Designing a nanobody against FliT

The target was the flagella biosynthesis regulatory protein FliT from Erwiniaceae. The site was a largely helical surface mixing hydrophobic and charged side chains, and the binder was a nanobody, numbered here sequentially along its chain. All structures and effects on binding were computed, not measured.

Target sequence: MSHLPHVFETYQHLLSLSQNMLRLANDGEWDALIATEVDYVSAVEKMALVTQKHSLSDRTLQQIRPVLRHLIDNETEVKRLLQQRQDELSRLIAGSTTQRNVLHAYGNLSGQLLMPHDHN

Starting nanobody: QVQLVESGGGLVQAGGSLRLSCAVSGRTSDIDGVGWFRQAPGKEREFVATIYESLGLILYADSVKGRFTISRDTAKNMVFLQMNSLKIEDTALYYCAVEGYGSKSGGDNDDDFDYWGQGTQVTVSS

The predicted pose of the binder on its target:
């Protein structure tokens, strides 16, 4: 069985999830976005494992780099939209402990929607 | 904006090792993709190694796989390239490059990275 079609299928699946998440964020479908994030994180982990398992040629890497760029661009825009939403909620509901807890949950999700990384 | 300064290049005998460093400054909290590229005289710039932090990926060109190791110290804003078992063919000007959050999309390989250093020369002698 050729490994290359499996690699591309994995990347295309991840891109589809990424595009759906961007659509949900643009539409303000925040609960659906949060629910989809679990699937996205799992798909990123699978894609990373598949990529590491196979020895990809320079030609194959050239073919997947546009996909990687699209994934990064989508993650960037989703994060921006989430931050914008968090800022809007913070201004509207400042002074309420219950509403601050909701804002805190959105802030944690913004850090988790992308693969976690250290912001030291 | 982001500034990149490479160091660690020099003259080394074939079979030897060098460690390149890239100091990253400016708005470093938005950086995701980091990489090394190289350009030999009379040739096009070529990909060497890339980390995509948010995706948990590290990629290497075929020509350097198993010999070079890219790493990052986010706390110190440093990117490294450990080069072992150097060959004469590795002689080139080596560039550090980064891709940050908020960069625009592109279709070309070089368009994937927003900021570039000036380069550090690596010369491998027989």
């Amino acid at each position: 069985m050729s490994h290359l079609p499996h690699v591309f299928e994995t990347y295309q699946h991840l891109l589809s999830l990424s595009q759906n998440m961007l659509r949900l964020a643009n539409d303000g479908e925040w609960d659906a976005l949060i629910a989809t994030e679990v699937d996205y994180v799992s798909a990123v982990e699978k894609m990373a494992l598949v990529t590491q398992k196979h020895s990809l040629s320079d030609r194959t890497l050239q073919q997947i780099r546009p996909v990687l760029r699209h994934l990064i661009d989508n993650e960037t825009e989703v994060k921006r939209l989430l931050q914008q939403r968090q800022d809007e909620l913070s201004r509207l509901i400042a002074g309420s402990t219950t509403q601050r807890n909701v804002l805190h949950a959105y802030g944690n999700l913004s850090g988790q929607l992308l693969m976690p990384h250290d912001h030291n | 904006q982001v500034q990149l300064v490479e160091s660690g290049g020099g003259l080394v005998q074939a079979g030897g090792s060098l460690r390149l460093s890239c100091a990253v400054s400016g708005r470093t909290s938005d950086i995701d993709g980091v990489g090394w590229f190289r350009q030999a005289p009379g040739k096009e710039r070529e990909f060497v190694a890339t980390i995509y932090e948010s995706l948990g990926l590290i990629l290497y060109a075929d020509s350097v796989k198993g010999r070079f190791t890219i790493s990052r110290d986010t706390a110190k804003n440093m990117v490294f390239l450990q080069m072992n078992s150097l060959k004469i063919e590795d002689t080139a000007l080596y560039y550090c490059a980064v891709e940050g959050y908020g960069s625009k999309s592109g279709g070309d390989n070089d368009d994937d990275f927003d900021y570039w250093g000036q380069g550090t020369q690596v010369t491998v002698s027989s």

Each round changed the current lead, initially this starting sequence. Residues belong to the nanobody unless labelled as the target's.

Round 1. Y52F, S54Y and Y101K replaced Tyr52, which lay against target Leu68 and Ile72; Ser54, which hydrogen-bonded to target Glu75; and Tyr101, which rested on target Thr76. Following these changes, the target was predicted to be bound far worse than by the current lead. No reliable pose emerged, leaving the cause unclear.

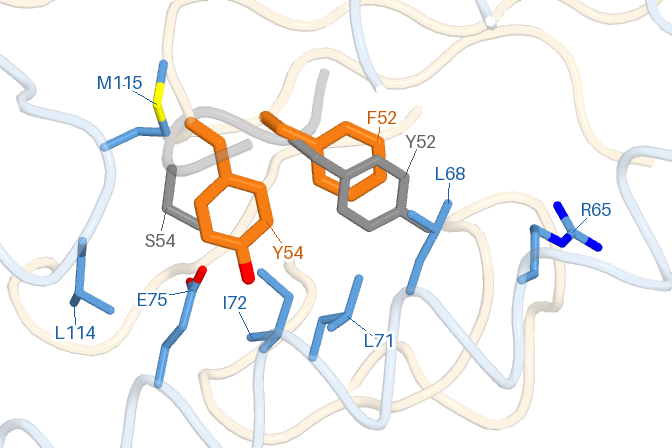
S54Y and Y52F overlaid on the earlier pose near target Leu68, Ile72 and Glu75, with old side chains gray, new ones orange and target residues blue. Throughout, dashed lines are the polar contacts of just the one model drawn; a bond that most other predictions lack is treated as absent in the text.

Round 2. G33A changed a CDR1 glycine without steady target contact, and D112E lengthened a CDR3 aspartate that made a backbone hydrogen bond to target Arg69. There was reason to expect stronger binding, and both changes were kept. Ala33 stayed off the target, while Glu112 formed a salt bridge with target Arg65. Its extra reach may have helped, though this round could not separate the two changes.

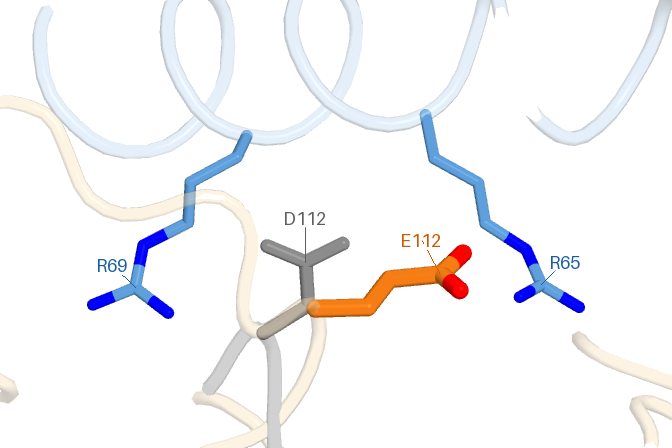
D112E beside target Arg65 and Arg69.

Round 3. Y52R, E99N and Y101E replaced both tyrosines from round 1, plus Glu99, which formed a salt bridge with target Arg69 but sat near target Asp73. Together they were predicted to weaken binding greatly. The complex could not be modelled confidently; a charge beside target Leu68 and Ile72 was one possible liability.

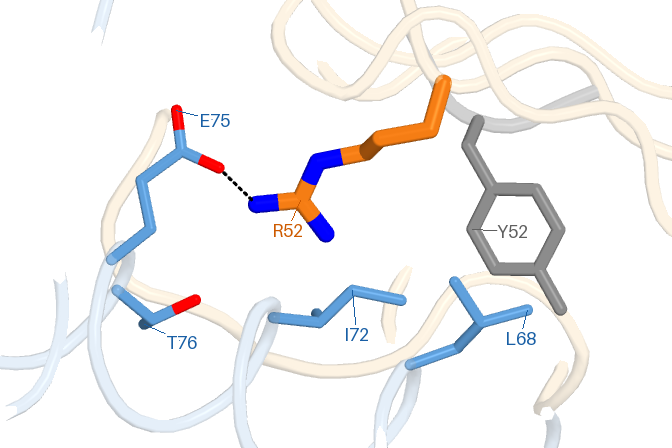
Y52R near target Leu68, Ile72 and Glu75.

Round 4. L55Q replaced a CDR2 leucine nestled against target Val44, Met47, Leu71 and Ile72, while S103K changed a CDR3 serine with no steady contact. Afterwards, predicted binding was far worse than the current lead's. The pose was uncertain, but a polar amide plausibly suited that hydrophobic patch poorly.

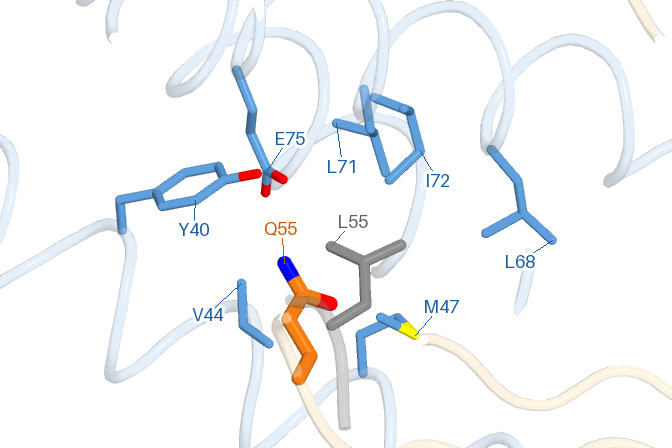
L55Q overlaid on the earlier pose among target Val44, Met47, Leu71 and Ile72.

Round 5. L57M altered a CDR2 leucine touching target Met47, Ala48, Thr51 and Leu68, while E99A and E112D changed the partners of target Arg69 and Arg65. There was reason to expect much weaker binding. With no dependable pose, altered packing could not be distinguished from disturbed salt bridges.

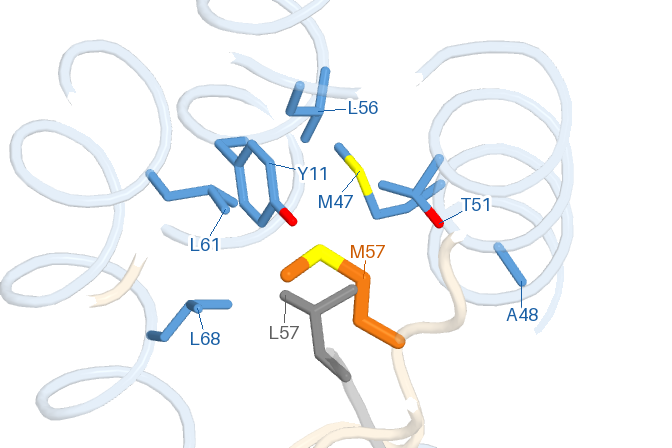
L57M near target Met47, Ala48, Thr51 and Leu68.

Round 6. L55D alone put a carboxylate where leucine met target Val44, Met47, Leu71 and Ile72. It was predicted to weaken binding severely. No convincing pose was found. Burying a charge among hydrophobic groups costs it its surrounding water, a likely explanation consistent with round 4.

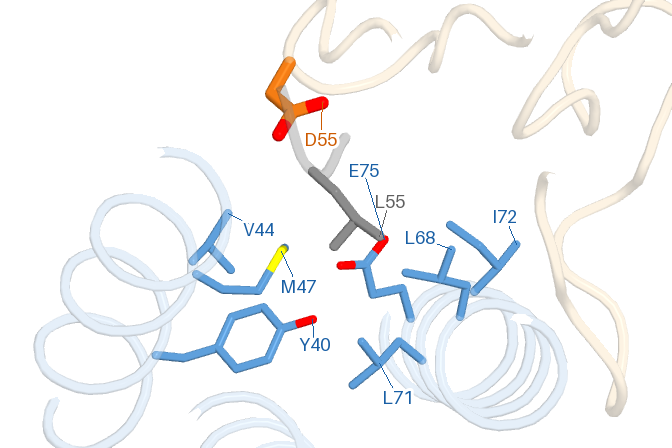
L55D overlaid on the earlier pose among target Val44, Met47, Leu71 and Ile72.

Round 7. Y52M removed the ring lying on target Leu68 and Ile72. With it came S105H, at a serine without steady contact, and D110M, at an aspartate grazing target Pro66. The target was then predicted to be bound far worse than by the current lead. The placement was unreliable, and no single change could be blamed.

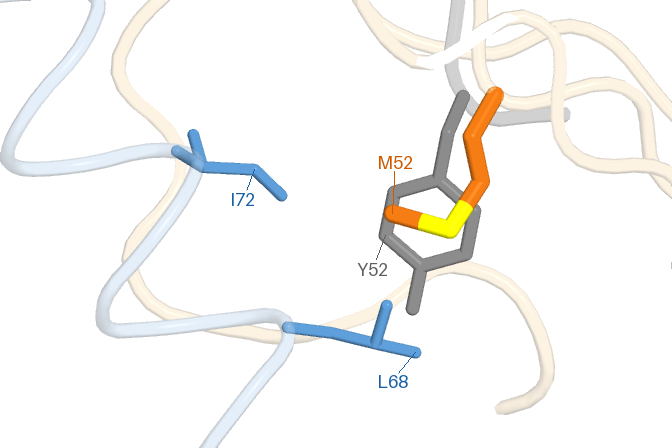
Y52M beside target Leu68 and Ile72.

Round 8. L57F enlarged the leucine on target Met47, Ala48, Thr51 and Leu68; G102S replaced a glycine brushing target Thr76; and E112T removed the charge paired with target Arg65. Binding was expected to be much weaker. The nanobody shifted: Phe57 missed target Thr51, Thr112 only grazed target Arg69, and Ser54 lost target Glu75. New contacts from Leu59 and Asp62 apparently could not compensate.

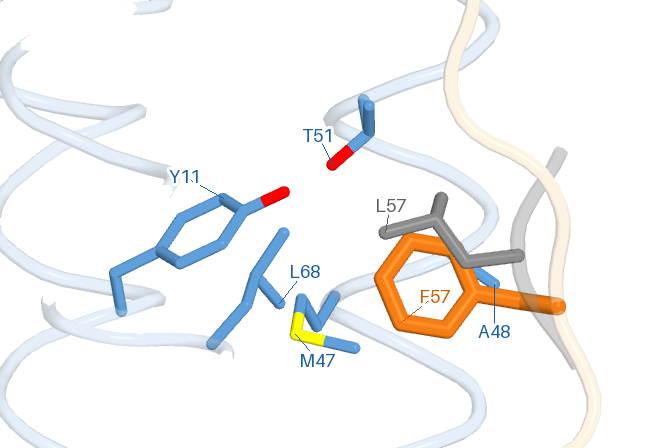
L57F near target Met47, Ala48, Thr51 and Leu68.

Round 9. Y101L, G102N and N109F changed CDR3, where Tyr101 rested on target Thr76, Gly102 brushed it, and Asn109 grazed target Arg69. The combination was predicted to weaken binding greatly. The pose moved, and the new side chains made only glancing contacts. Asp114 lost its salt bridge with target Arg69, which may have contributed.

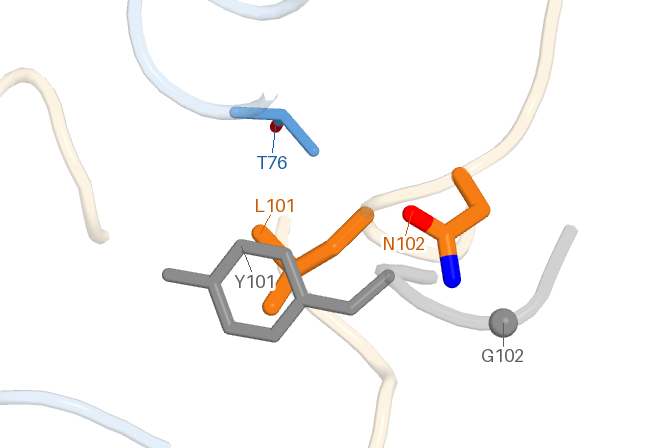
Y101L and G102N near target Thr76, with the old binder overlaid on the new pose.

Round 10. G100Y put a large ring on a CDR3 glycine that only skimmed target Thr76. Following this change, predicted binding was far worse than the current lead's. Tyr100 found no steady contact, and the bridge between Asp114 and target Arg69 again disappeared. The loop may have needed glycine's small size or flexibility.

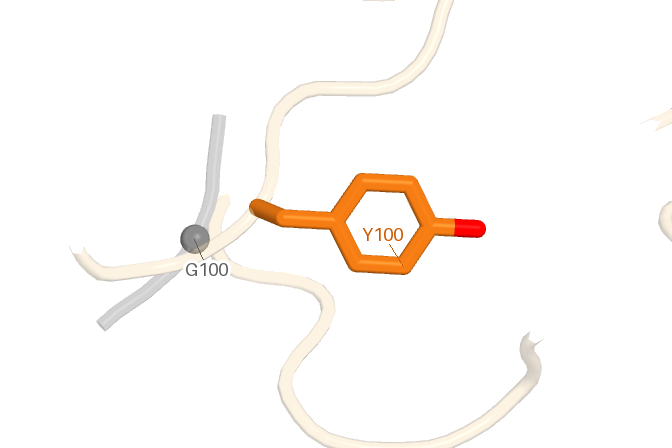
G100Y, with no target residue close enough to draw.

Round 11. V34I changed a CDR1 valine without steady contact, E99M replaced the glutamate between target Arg69 and Asp73, and Y101P removed the ring on target Thr76. There was reason to expect stronger binding, and all three were carried forward. Met99 packed against target Arg69 and Ile72, while Ile34 and Pro101 made no steady contact. Trading a salt bridge for hydrophobic packing and less repulsion from target Asp73 may have paid off, but the other changes could equally have shaped the loops.

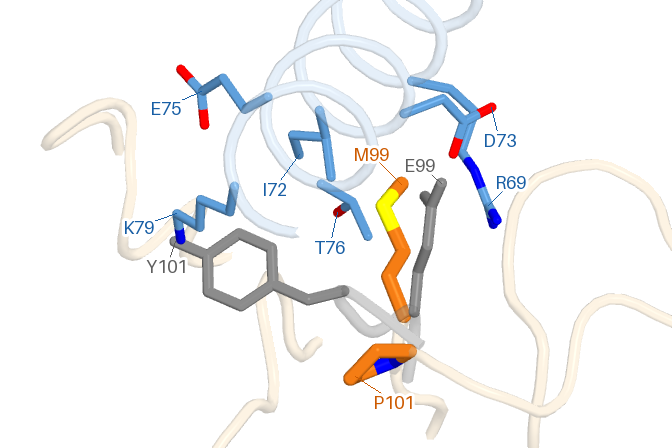
E99M and Y101P near target Arg69, Ile72, Asp73 and Thr76.

Round 12. G56L added a side chain to a CDR2 glycine that lightly touched target Ala48 and Gln52. It was predicted to improve binding and joined the current lead. Leu56 lay against target Val44 and Glu45, while Leu55 gave up target Val44 and settled against target Leu71. Framework Asp62 also gained contacts with target Ser57 and Asp58. The new leucine probably helped by extending the hydrophobic contact surface.

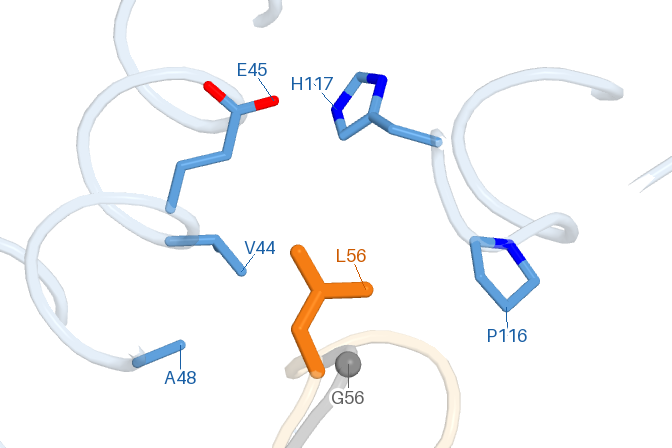
G56L near target Val44, Glu45 and Ala48.

Round 13. D32Q replaced a CDR1 aspartate that touched target Ile72 and hydrogen-bonded to target Thr76. F113S changed a phenylalanine grazing target Arg69, and D114I removed that arginine's salt-bridge partner. The target was then predicted to be bound far worse than by the current lead. No trustworthy pose remained, though losing Asp114's bridge echoed rounds 9 and 10.

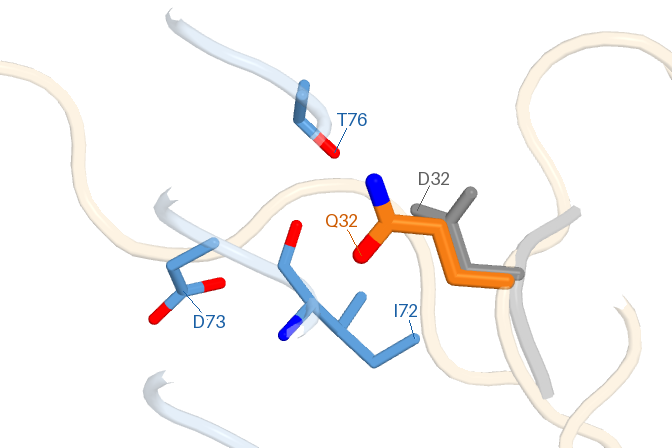
D32Q overlaid on the earlier pose near target Ile72, Asp73 and Thr76.

Round 14. E112D alone shortened the glutamate that paired with target Arg65 and made a backbone hydrogen bond to target Arg69. Binding was expected to be weaker. Asp112 kept the salt bridge but lost the hydrogen bond. Since the starting aspartate had made that bond without the bridge, glutamate's length perhaps allowed both at once.

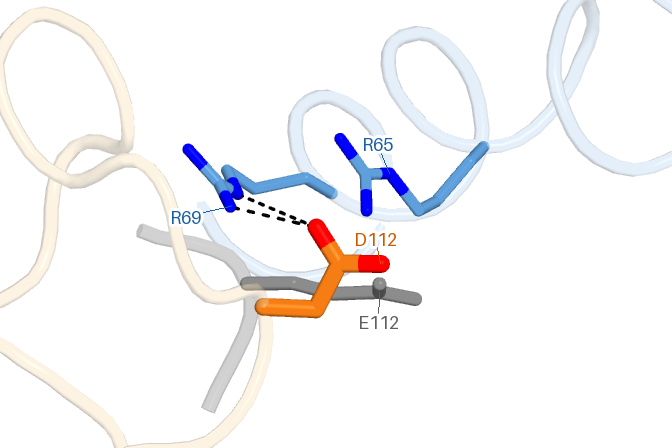
E112D beside target Arg65 and Arg69.

Round 15. L55Y and L57F made both leucines aromatic; Leu55 now touched target Met47, Leu68, Leu71 and Ile72, and Leu57 touched target Met47, Ala48, Thr51 and Leu68. The pair was predicted to weaken binding sharply. The model gave no firm pose. Rigid rings may have fitted poorly where branched chains had sat.

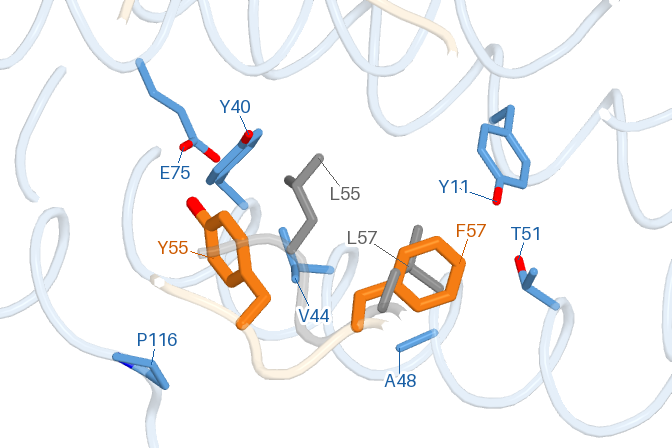
L55Y and L57F overlaid on the earlier pose near target Val44, Ala48 and Thr51.

Round 16. Y52I alone replaced the tyrosine, now resting on target Leu68. Following this change, predicted binding was far worse than the current lead's. The pose was unresolved, but hydrophobicity alone evidently did not suffice here; tyrosine's shape or hydroxyl may have mattered.

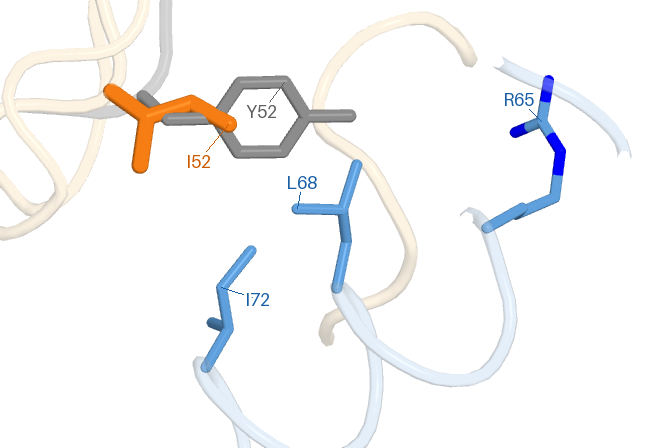
Y52I near target Arg65, Leu68 and Ile72.

Round 17. Y52Q removed the ring on target Leu68, E53L changed a glutamate without steady contact, and L55Y enlarged the leucine in the target's hydrophobic patch. There was reason to expect much weaker binding. No credible pose emerged, and disruption at either 52 or 55 could have been responsible.

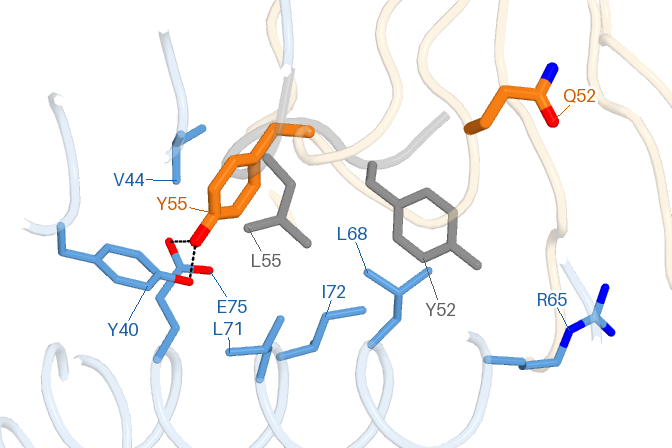
L55Y and Y52Q near target Leu68, Leu71 and Ile72.

Round 18. Y52W and L55Y enlarged the tyrosine on target Leu68 and the leucine on target Met47, Leu68, Leu71 and Ile72. They were predicted to weaken binding greatly. The nanobody adopted a different pose, with Trp52 against target Arg65, Leu68 and Ile72. Tyr55 instead met target Met115 and Pro116 and hydrogen-bonded to target Asn120, suggesting that the enlarged pair did not fit the original site.

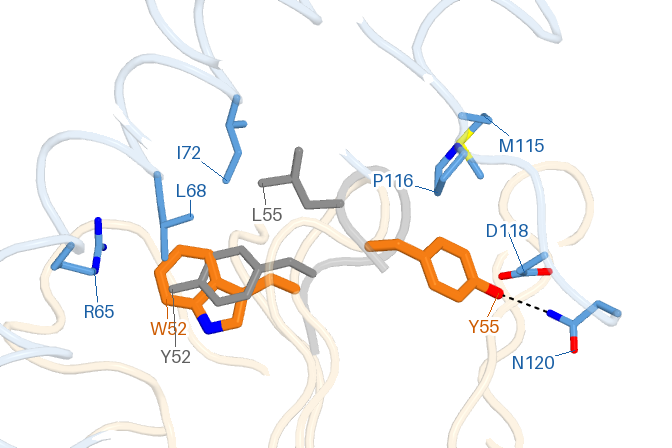
L55Y and Y52W near target Leu68, Ile72, Met115, Pro116 and Asn120.

The best design came from round 12 and carried G33A, V34I, G56L, E99M, Y101P and D112E. It had a confidently modelled interface and was predicted to bind far better than the start.

Final nanobody: QVQLVESGGGLVQAGGSLRLSCAVSGRTSDIDAIGWFRQAPGKEREFVATIYESLLLILYADSVKGRFTISRDTAKNMVFLQMNSLKIEDTALYYCAVMGPGSKSGGDNDDEFDYWGQGTQVTVSS

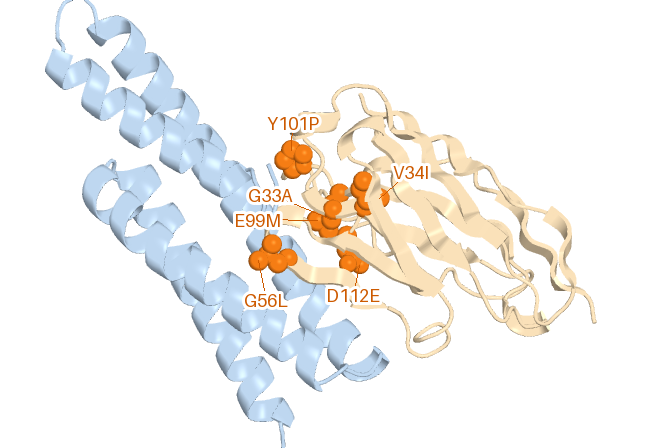
The final complex, with the target pale blue, the nanobody pale orange and side chains differing from the start as orange spheres.

The predictions favored a hydrophobic CDR2: leucines at 55, 56 and 57 covering the target surface from Val44 to Thr51 and from Leu68 to Ile72, with Tyr52 on target Leu68. Framework Phe47 and Leu59 covered target Leu61, while Ser54 and Asp32 hydrogen-bonded to target Glu75 and Thr76. In CDR3, they favored acids facing the arginines, with Glu112 at target Arg65 and Asp114 at target Arg69. Met99 suited target Arg69 and Ile72, although its contribution was never isolated.

The clearest things to avoid, each predicted from a single change, were aspartate at 55, isoleucine at 52, tyrosine at 100 and a shorter acid at 112. Every other replacement tried at 52, 55 or 57 also fared badly, though only in combination with other changes.